Researcher: Which surface does the binder cover? The target is the bacterial large ribosomal subunit protein uL10, and the binder is a nanobody.

Target sequence: MLLTRENKTQKIEELTKLFSSSGAVVVSNYSKLSATEITDLRKQLNGQGIKLVVAKNSLVKIVLEKLARSMPEGILDQPIAIAFGADEVETSKILYEFSKANENLKILGGIVNSENTNAAQIKALALLPGRDELYAKVVGSIAAPISGFVNVVGGNLRGLVSVLGQYQSKIK

Starting nanobody: QVQLVESGGGLVQAGGSLRLSCAASGFTSDIAYMYWYRQAPGKEREWVAAINFDGGSTEYADSVKGRFTISRDNAKNTVYLQMNSLKPEDTAVYYCYVLDFFDYWGQGTQVTVSA

The two are predicted to dock like this:
Amino acid sequence: MLLTRENKTQKIEELTKLFSSSGAVVVSNYSKLSATEITDLRKQLNGQGIKLVVAKNSLVKIVLEKLARSMPEGILDQPIAIAFGADEVETSKILYEFSKANENLKILGGIVNSENTNAAQIKALALLPGRDELYAKVVGSIAAPISGFVNVVGGNLRGLVSVLGQYQSKIK
Amino acid sequence: QVQLVESGGGLVQAGGSLRLSCAASGFTSDIAYMYWYRQAPGKEREWVAAINFDGGSTEYADSVKGRFTISRDNAKNTVYLQMNSLKPEDTAVYYCYVLDFFDYWGQGTQVTVSA
């Protein structure tokens, strides 16, 4: 069936684009979520520009092989939903807060800034202050002109999150 | 081609019943969630009912609880909406929706409930 193959190719292309272009990829088991719960999660994520994808695991395996990546054993042996976001803290916060309110969503891990990330690291990212909250705290502490401040804060925020993620993966 | 085709709409008197069907074709994998939405003239499209893959979890909007029943036949990839005790305010175009990699919508079927 030519149309079926075209749909699979289109899904592979879109999924490859999402994996390559997203700063944060968070993987969760959605199998116990009701139909309205997953729609509510998708709505919350879309409100922050985060795309939630439900895809067949065989399709995800093809895309990861194409990108020369892997995931920990067992993640792709269960039903997964994948959130693709630009901001690793904001993406992690929404999924973590949802999982706290709803035990039927289980965060499995993901990919953050091109590094494989486990569920504990996603939780750690979710507990960090958001970018806007950090800007407010730093601006409130400084009397100096804002222009140089914005450049430093923007760069340091991204570096700080990356270092914290690496540090946590090293402490068992 | 992936298609969702609704059927079973029509004109019915208040208190009557209709059964809607939505046949999903062109899908090569299991469909995790199937939904019914409706849109009355001049109003926003609203959710009506939903069902998970094995049929063990069904959910309904408050306005239709107790009157509507969603079910599915996975061998036919078909979802049904049994609508009983219909009211004029149930008049709308009813849409089938599948949440999958892409968002899939049917073309809709008109349900008209006369007083």

Modeller: It covers helical stretches around the target's Lys11 and from Ala35 to Arg42, a strand at Val53, and the loops around Tyr30 and Lys56. Numbering runs sequentially along each chain, with no antibody scheme. However plausible they look, the structures and binding effects here are computed, and none is measured. Each trial is compared with the parent sequence, meaning the best design so far.

Researcher: What does valine in place of the binder's Phe102, in CDR3, do?

Modeller: It scores below the parent sequence. The phenylalanine rests against the target's Gln10 and Lys11, whereas valine only grazes Arg42 and Lys51. The binder's Phe101 also loses its backbone hydrogen bond to the target's Val54, so the larger ring may help position the loop.

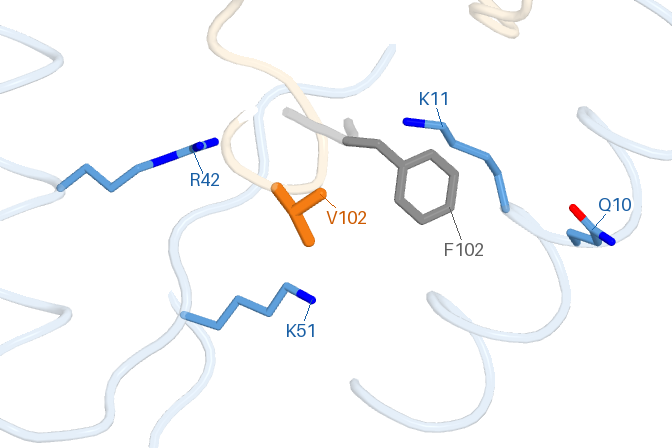
Valine in place of Phe102 near the target's Gln10, Lys11, Arg42 and Lys51, with the old side chain gray, the new one orange and target residues blue. Throughout, dashed lines are the polar contacts of just the one model drawn; the text follows the consensus of the predictions, so the two can differ.

Researcher: And aspartate in place of Thr28 with phenylalanine in place of Tyr33, both in CDR1?

Modeller: The pair scores above the parent sequence and carries forward. Threonine hardly reaches the target's Lys56, while aspartate forms a salt bridge with Lys11. Phenylalanine gives up tyrosine's hydrogen bond to the backbone of the target's Leu33 but keeps the packing on Tyr30, Ser34, Ala35 and Ile38. The charge pairing is a plausible gain, though the swaps arrive together.

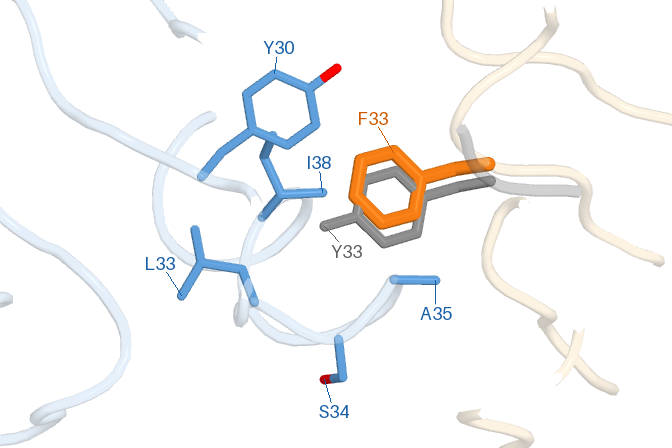
Phenylalanine in place of Tyr33, with the target's Tyr30, Leu33, Ser34, Ala35 and Ile38.

Researcher: What about methionine in place of Leu99 and glutamate in place of Asp100, in CDR3?

Modeller: This also scores above the parent sequence, and both swaps stay. Leucine lies against the target's Arg42, and the longer, flexible methionine reaches Ile38 too. Glutamate keeps the salt bridge to Lys11 and adds a hydrogen bond from its backbone to Arg42. In CDR1, Asp28 and Asp30 now pair with the target's Lys56. Either swap could be responsible.

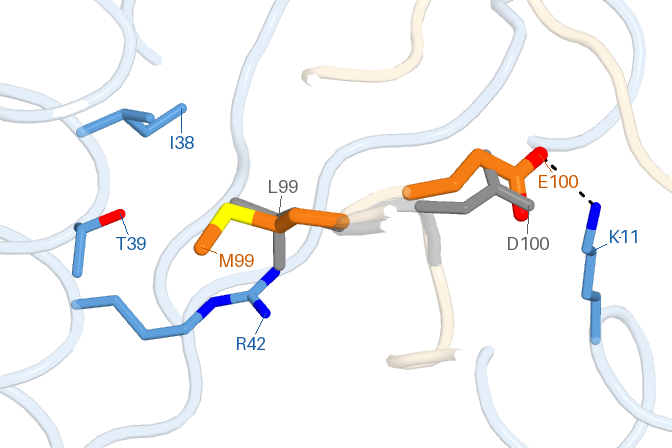
Methionine in place of Leu99 and glutamate in place of Asp100, with the target's Lys11, Ile38, Thr39 and Arg42.

Researcher: How does leucine in place of Ile31 in CDR1 fare, with phenylalanine in place of Glu59 in CDR2?

Modeller: It scores far below the parent sequence, and no reliable binding pose emerges. Isoleucine sits against the target's Val54, Ala55 and Lys56. Glutamate hydrogen-bonds to Ser34, Thr36 and the backbone of Ala35 and Thr36. A phenyl ring cannot make those bonds, which makes it a suspect, but leucine's different branching could matter too.

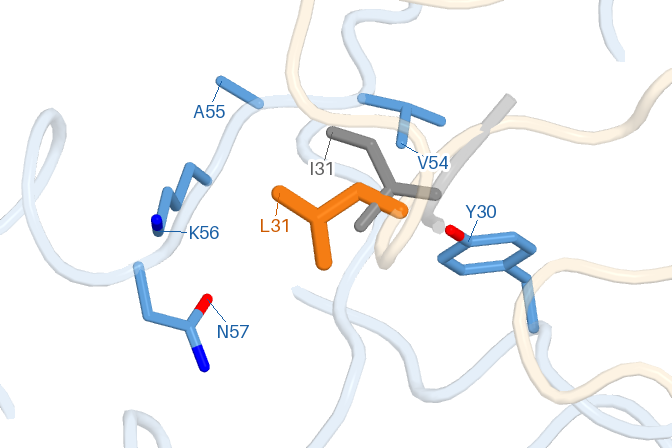
Leucine in place of Ile31, with the target's Tyr30, Val54, Ala55, Lys56 and Asn57.

Researcher: And asparagine in place of Asp54, in CDR2?

Modeller: It scores level with the parent sequence, which stays as it is. Neither side chain makes a lasting contact with the target, so the charge here seems to matter little.

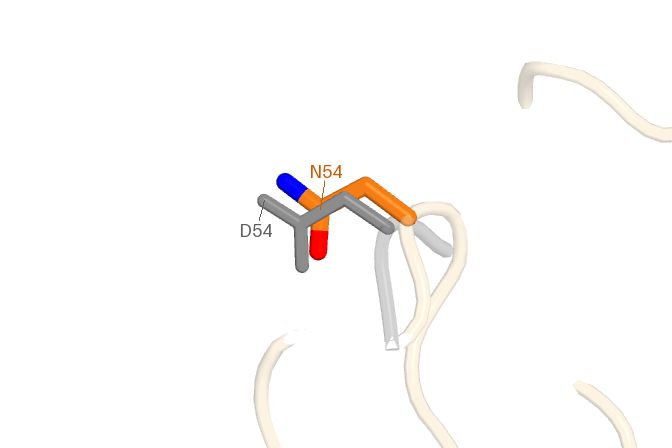
Asparagine in place of Asp54, with no target residue near enough to draw.

Researcher: What happens with tryptophan in place of Asp30 and alanine in place of Phe33, in CDR1?

Modeller: The design scores far below the parent sequence. Tryptophan trades the salt bridge to the target's Lys56 for packing on Pro79. Alanine touches only Ala35, leaving the ring's contacts with Tyr30, Ser34 and Ile38 behind. The pose shifts, and the contacts that appear elsewhere apparently do not make up for these losses.

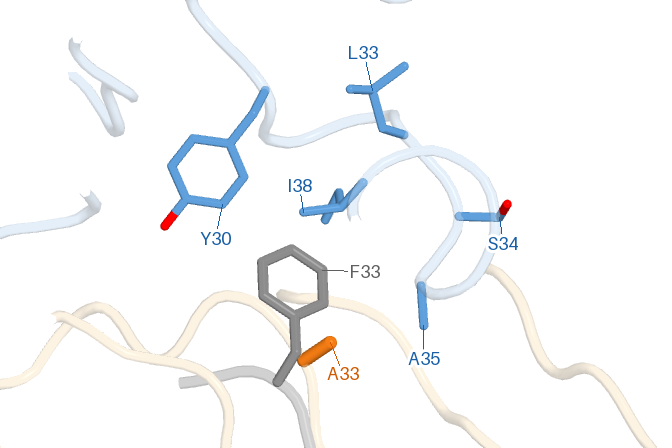
Alanine in place of Phe33, with the target's Tyr30, Leu33, Ser34, Ala35 and Ile38.

Researcher: Take methionine in place of Gly26, in CDR1, with phenylalanine in place of Glu59.

Modeller: That scores far below the parent sequence, with no dependable pose. The glycine only brushes the target's Thr4 and Asn7. Phenylalanine again removes the glutamate's hydrogen bonds around Thr36, and the repetition points toward binder position 59 without clearing the methionine.

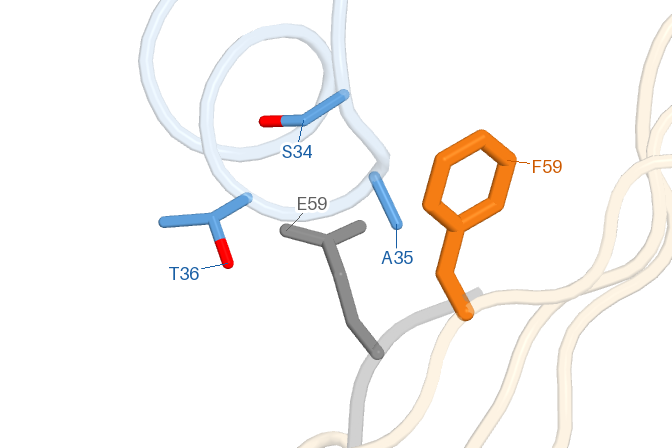
Phenylalanine in place of Glu59, with the target's Ser34, Ala35 and Thr36.

Researcher: What of valine in place of Phe33 and leucine in place of Phe102?

Modeller: Together they score far below the parent sequence, and the binder cannot be placed with confidence. One ring covers the target's patch from Tyr30 to Ile38, and the other lies on Gln10 and Lys11. Smaller branched side chains probably cannot supply the same broad, flat surfaces.

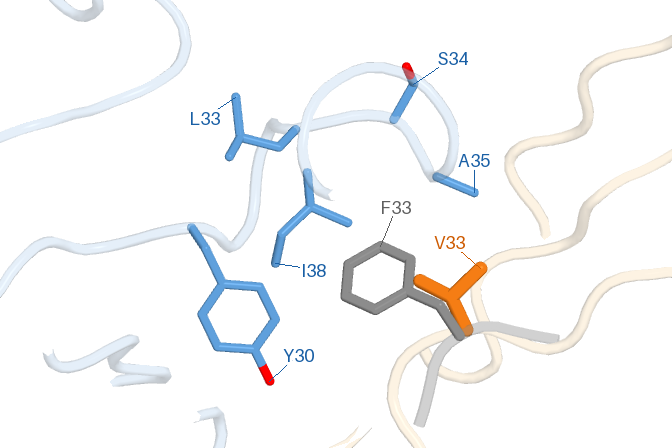
Valine in place of Phe33, laid onto the parent's pose, with the target's Tyr30, Leu33, Ser34, Ala35 and Ile38.

Researcher: And asparagine in place of Tyr35, in CDR1, with isoleucine in place of Glu59?

Modeller: This variant scores far below the parent sequence and has no trustworthy pose. The tyrosine packs on the target's Ala35 and hydrogen-bonds to its backbone and to Thr39. Asparagine may be too short for that, and isoleucine has no polar group to replace the glutamate's. Both swaps disturb the same end of one target helix.

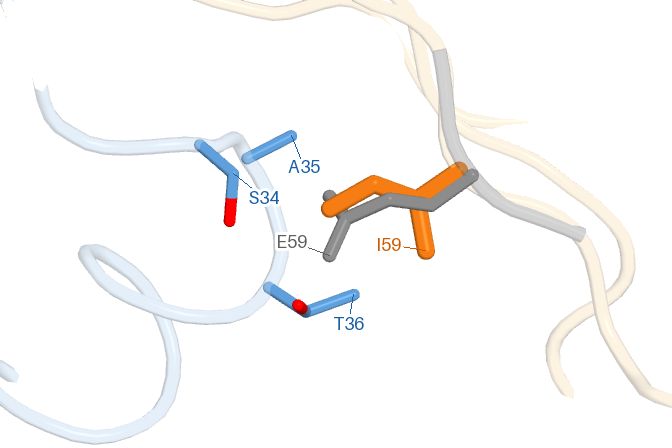
Isoleucine in place of Glu59, laid onto the parent's pose, with the target's Ser34, Ala35 and Thr36.

Researcher: How about methionine in place of Phe33 and arginine in place of Phe101, in CDR3?

Modeller: They score far below the parent sequence, leaving the pose uncertain. The binder's Phe101 nestles among the target's Lys11, Glu14, Leu15, Val53 and Ala55, with its backbone bonded to Val54. Arginine's charge probably suits that largely nonpolar pocket poorly, and methionine removes the other ring at the same time.

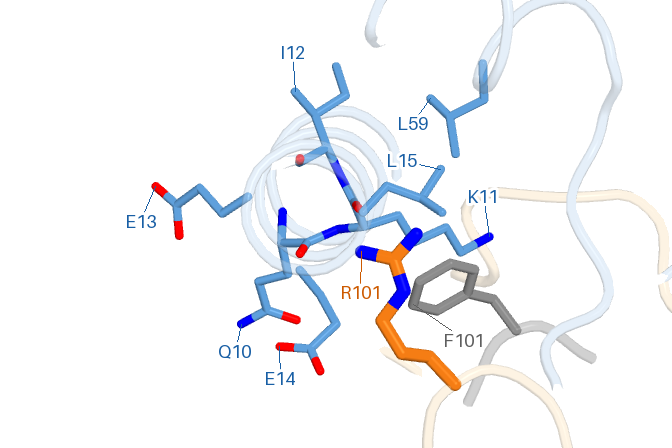
Arginine in place of Phe101, laid onto the parent's pose, with the target's Gln10 through Leu15 and Leu59.

Researcher: What does threonine in place of Gly26 do?

Modeller: It scores about even with the parent sequence and is not kept. Glycine skims the target's Thr4 and Asn7, and threonine skims Leu3 and Asn7. This edge of the interface seems to have room for a small side chain without rewarding it.

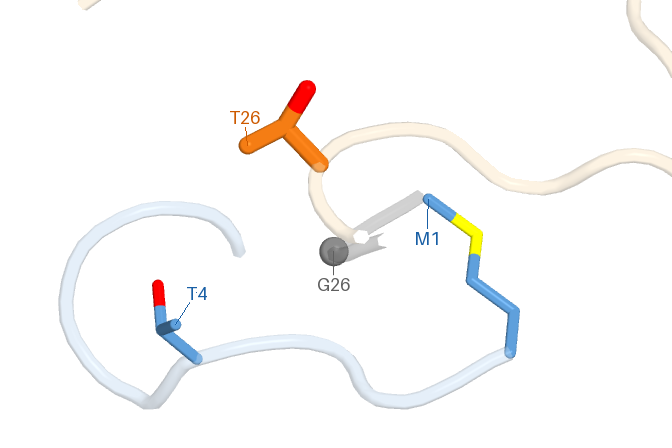
Threonine in place of Gly26, with the target's Met1 and Thr4.

Researcher: And proline in place of Phe33 with isoleucine in place of Phe102?

Modeller: The result scores far below the parent sequence. Proline keeps only the target's Ala35 from the ring's patch, and isoleucine leaves Gln10 and Lys11 without finding a stable partner. The binder's Tyr104 also loses its hydrogen bond to the target's Asn7. This fits a preference for rings at both positions, though their shares cannot be separated.

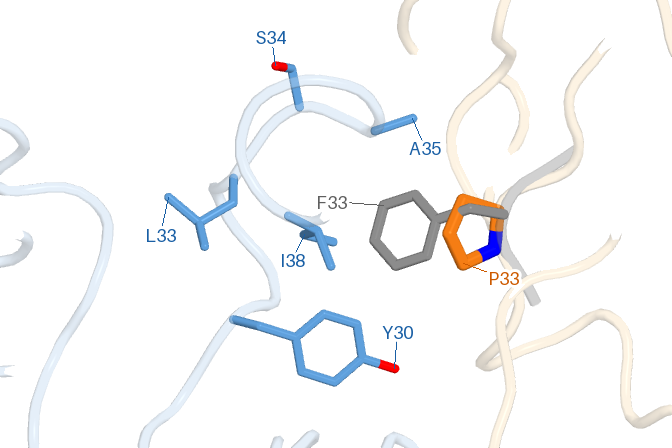
Proline in place of Phe33, with the target's Tyr30, Leu33, Ser34, Ala35 and Ile38.

Researcher: What about threonine in place of Asp28, with aspartate in place of Asn52 in CDR2?

Modeller: It scores far below the parent sequence, and no convincing pose is found. Threonine cannot keep the salt bridge to the target's Lys56. The asparagine only just meets Leu33 and Ala35, so aspartate may put an unpaired charge beside them. The starting design has a pose with Thr28, which casts some suspicion on the new aspartate.

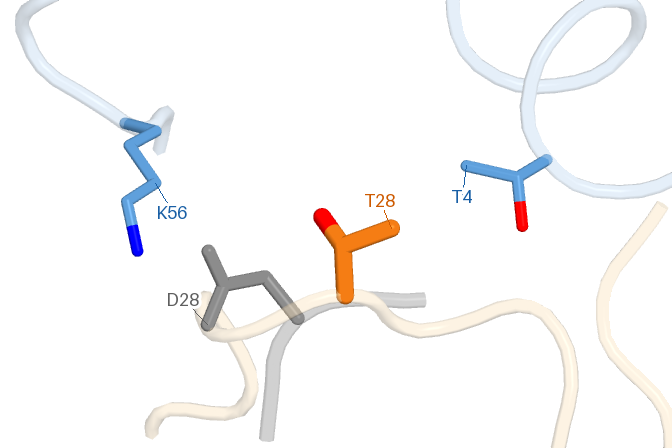
Threonine in place of Asp28, laid onto the parent's pose, with the target's Thr4 and Lys56.

Researcher: How does glutamate in place of Met99 fare?

Modeller: It scores far below the parent sequence. Glutamate still lies against the target's Arg42 and even forms a salt bridge with it, but the packing on Ile38 disappears, as does the bridge from the binder's Asp103 to Arg42. The new acid seems merely to displace an existing partner while giving up a nonpolar contact.

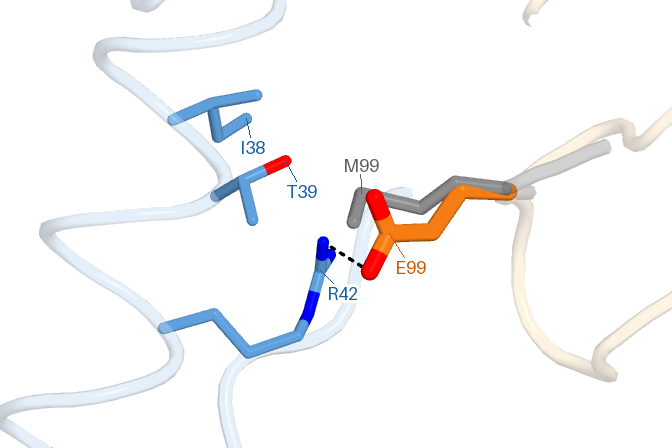
Glutamate in place of Met99, with the target's Ile38, Thr39 and Arg42.

Researcher: And tyrosine in place of Met99 with tryptophan in place of Phe101?

Modeller: This pair scores far below the parent sequence. Tyrosine keeps the target's Arg42 and bonds to the backbone of Leu52, but loses Ile38. Tryptophan occupies the same pocket as phenylalanine and adds a hydrogen bond to Glu14. However, the binder's Phe102 comes off the target's Gln10 and Lys11, and its Tyr104 releases Asn7. The extra bulk may push the rest of CDR3 out of place.

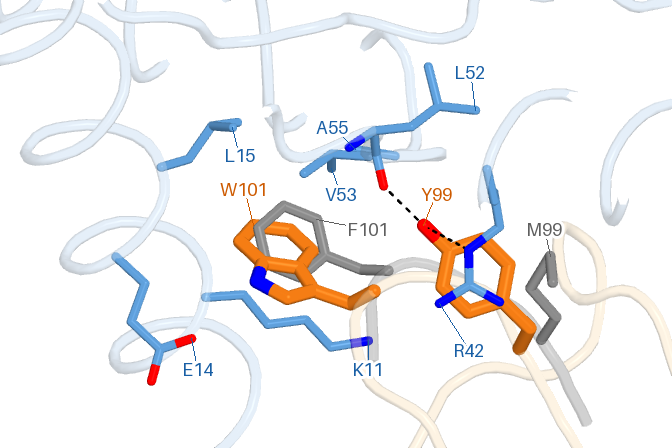
Tryptophan in place of Phe101 and tyrosine in place of Met99, with the target's Lys11, Glu14, Leu15, Arg42, Leu52, Val53 and Ala55.

Researcher: What does phenylalanine in place of Ser29, in CDR1, do?

Modeller: It scores above the parent sequence and carries forward. Neither residue stays in contact with the target. The binder's Ser57 gains packing on the target's Ser34, while its Asp28 loses the salt bridge to Lys56. These contacts do not explain the gain, though the ring might steady the loop from within.

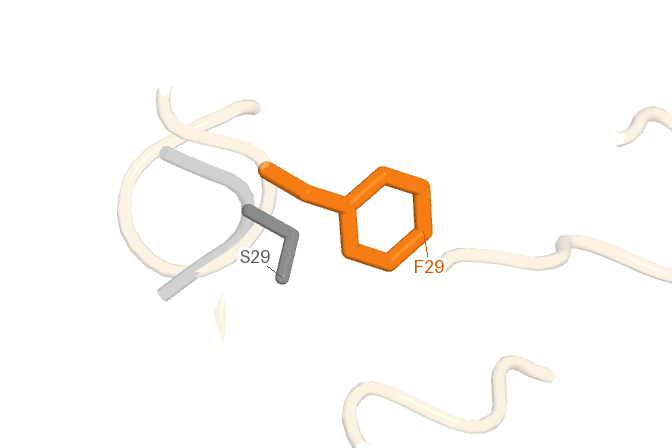
Phenylalanine in place of Ser29, with no target residue near enough to draw.

Researcher: And asparagine in place of Asp28?

Modeller: That scores below the parent sequence. The aspartate now packs on the target's Lys56 and forms a salt bridge with Lys11. Asparagine has nearly the same shape and keeps the packing but loses the bridge, which suggests that the negative charge itself helps.

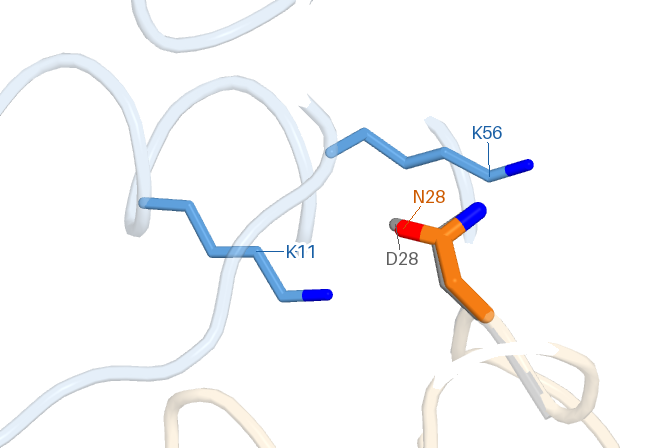
Asparagine in place of Asp28, with the target's Lys11 and Lys56.

Researcher: What about tyrosine in place of Phe101 and tryptophan in place of Tyr104, in CDR3?

Modeller: They score far below the parent sequence. Of the target residues lining the pocket, the new tyrosine keeps only Val53, and its backbone bonds to Lys51 instead of Val54. Tryptophan loses the hydrogen bond to Asn7 and settles on nothing else. The added hydroxyl may fit the pocket badly, but either swap could unseat the loop.

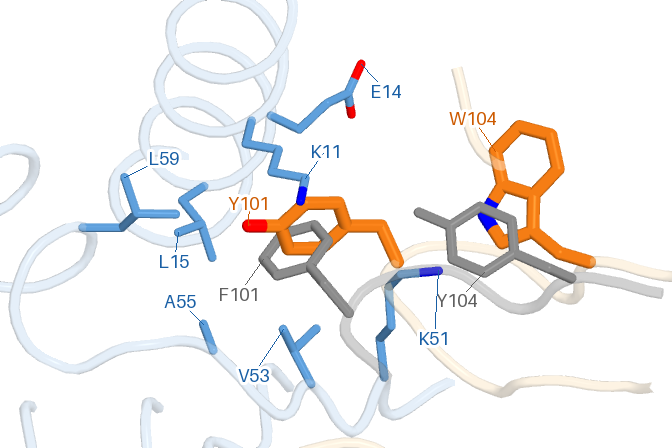
Tyrosine in place of Phe101 and tryptophan in place of Tyr104, with the target's Lys11, Glu14, Leu15, Lys51, Val53, Ala55 and Leu59.

Researcher: Which design comes out best overall?

Modeller: The one carrying Asp28, Phe29, Phe33, Met99 and Glu100. It scores far above the starting nanobody, and its interface is predicted with confidence.

Final sequence: QVQLVESGGGLVQAGGSLRLSCAASGFDFDIAFMYWYRQAPGKEREWVAAINFDGGSTEYADSVKGRFTISRDNAKNTVYLQMNSLKPEDTAVYYCYVMEFFDYWGQGTQVTVSA

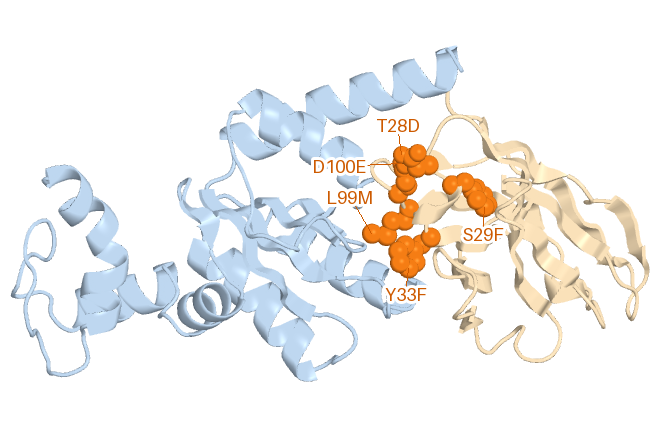
The whole final complex, with the target pale blue, the binder pale orange and the side chains that differ from the start as orange spheres.

Researcher: So what does this target want from a binder?

Modeller: The predictions favor phenylalanines at binder positions 33, 101 and 102, covering the target's Tyr30 to Ile38 patch, the pocket by Leu15 and Val53, and Gln10 and Lys11, respectively. They favor a flexible nonpolar side chain at binder position 99, against the target's Ile38 and Arg42. Acids at binder positions 28, 30, 100 and 103 match the target's Lys11, Lys56 and Arg42, while the binder's Tyr35 and Glu59 supply hydrogen bonds around the target's Ser34 to Thr39. Phenylalanine at binder position 29 is favored too, for reasons that remain unclear.

On the binder, the predictions argue against neutralizing Asp28, putting an acid at 99 or trading Phe102 for a small branched residue. Removing the ring at 33, replacing Phe101 and making 59 nonpolar also look unfavorable, although those changes appear only alongside other swaps.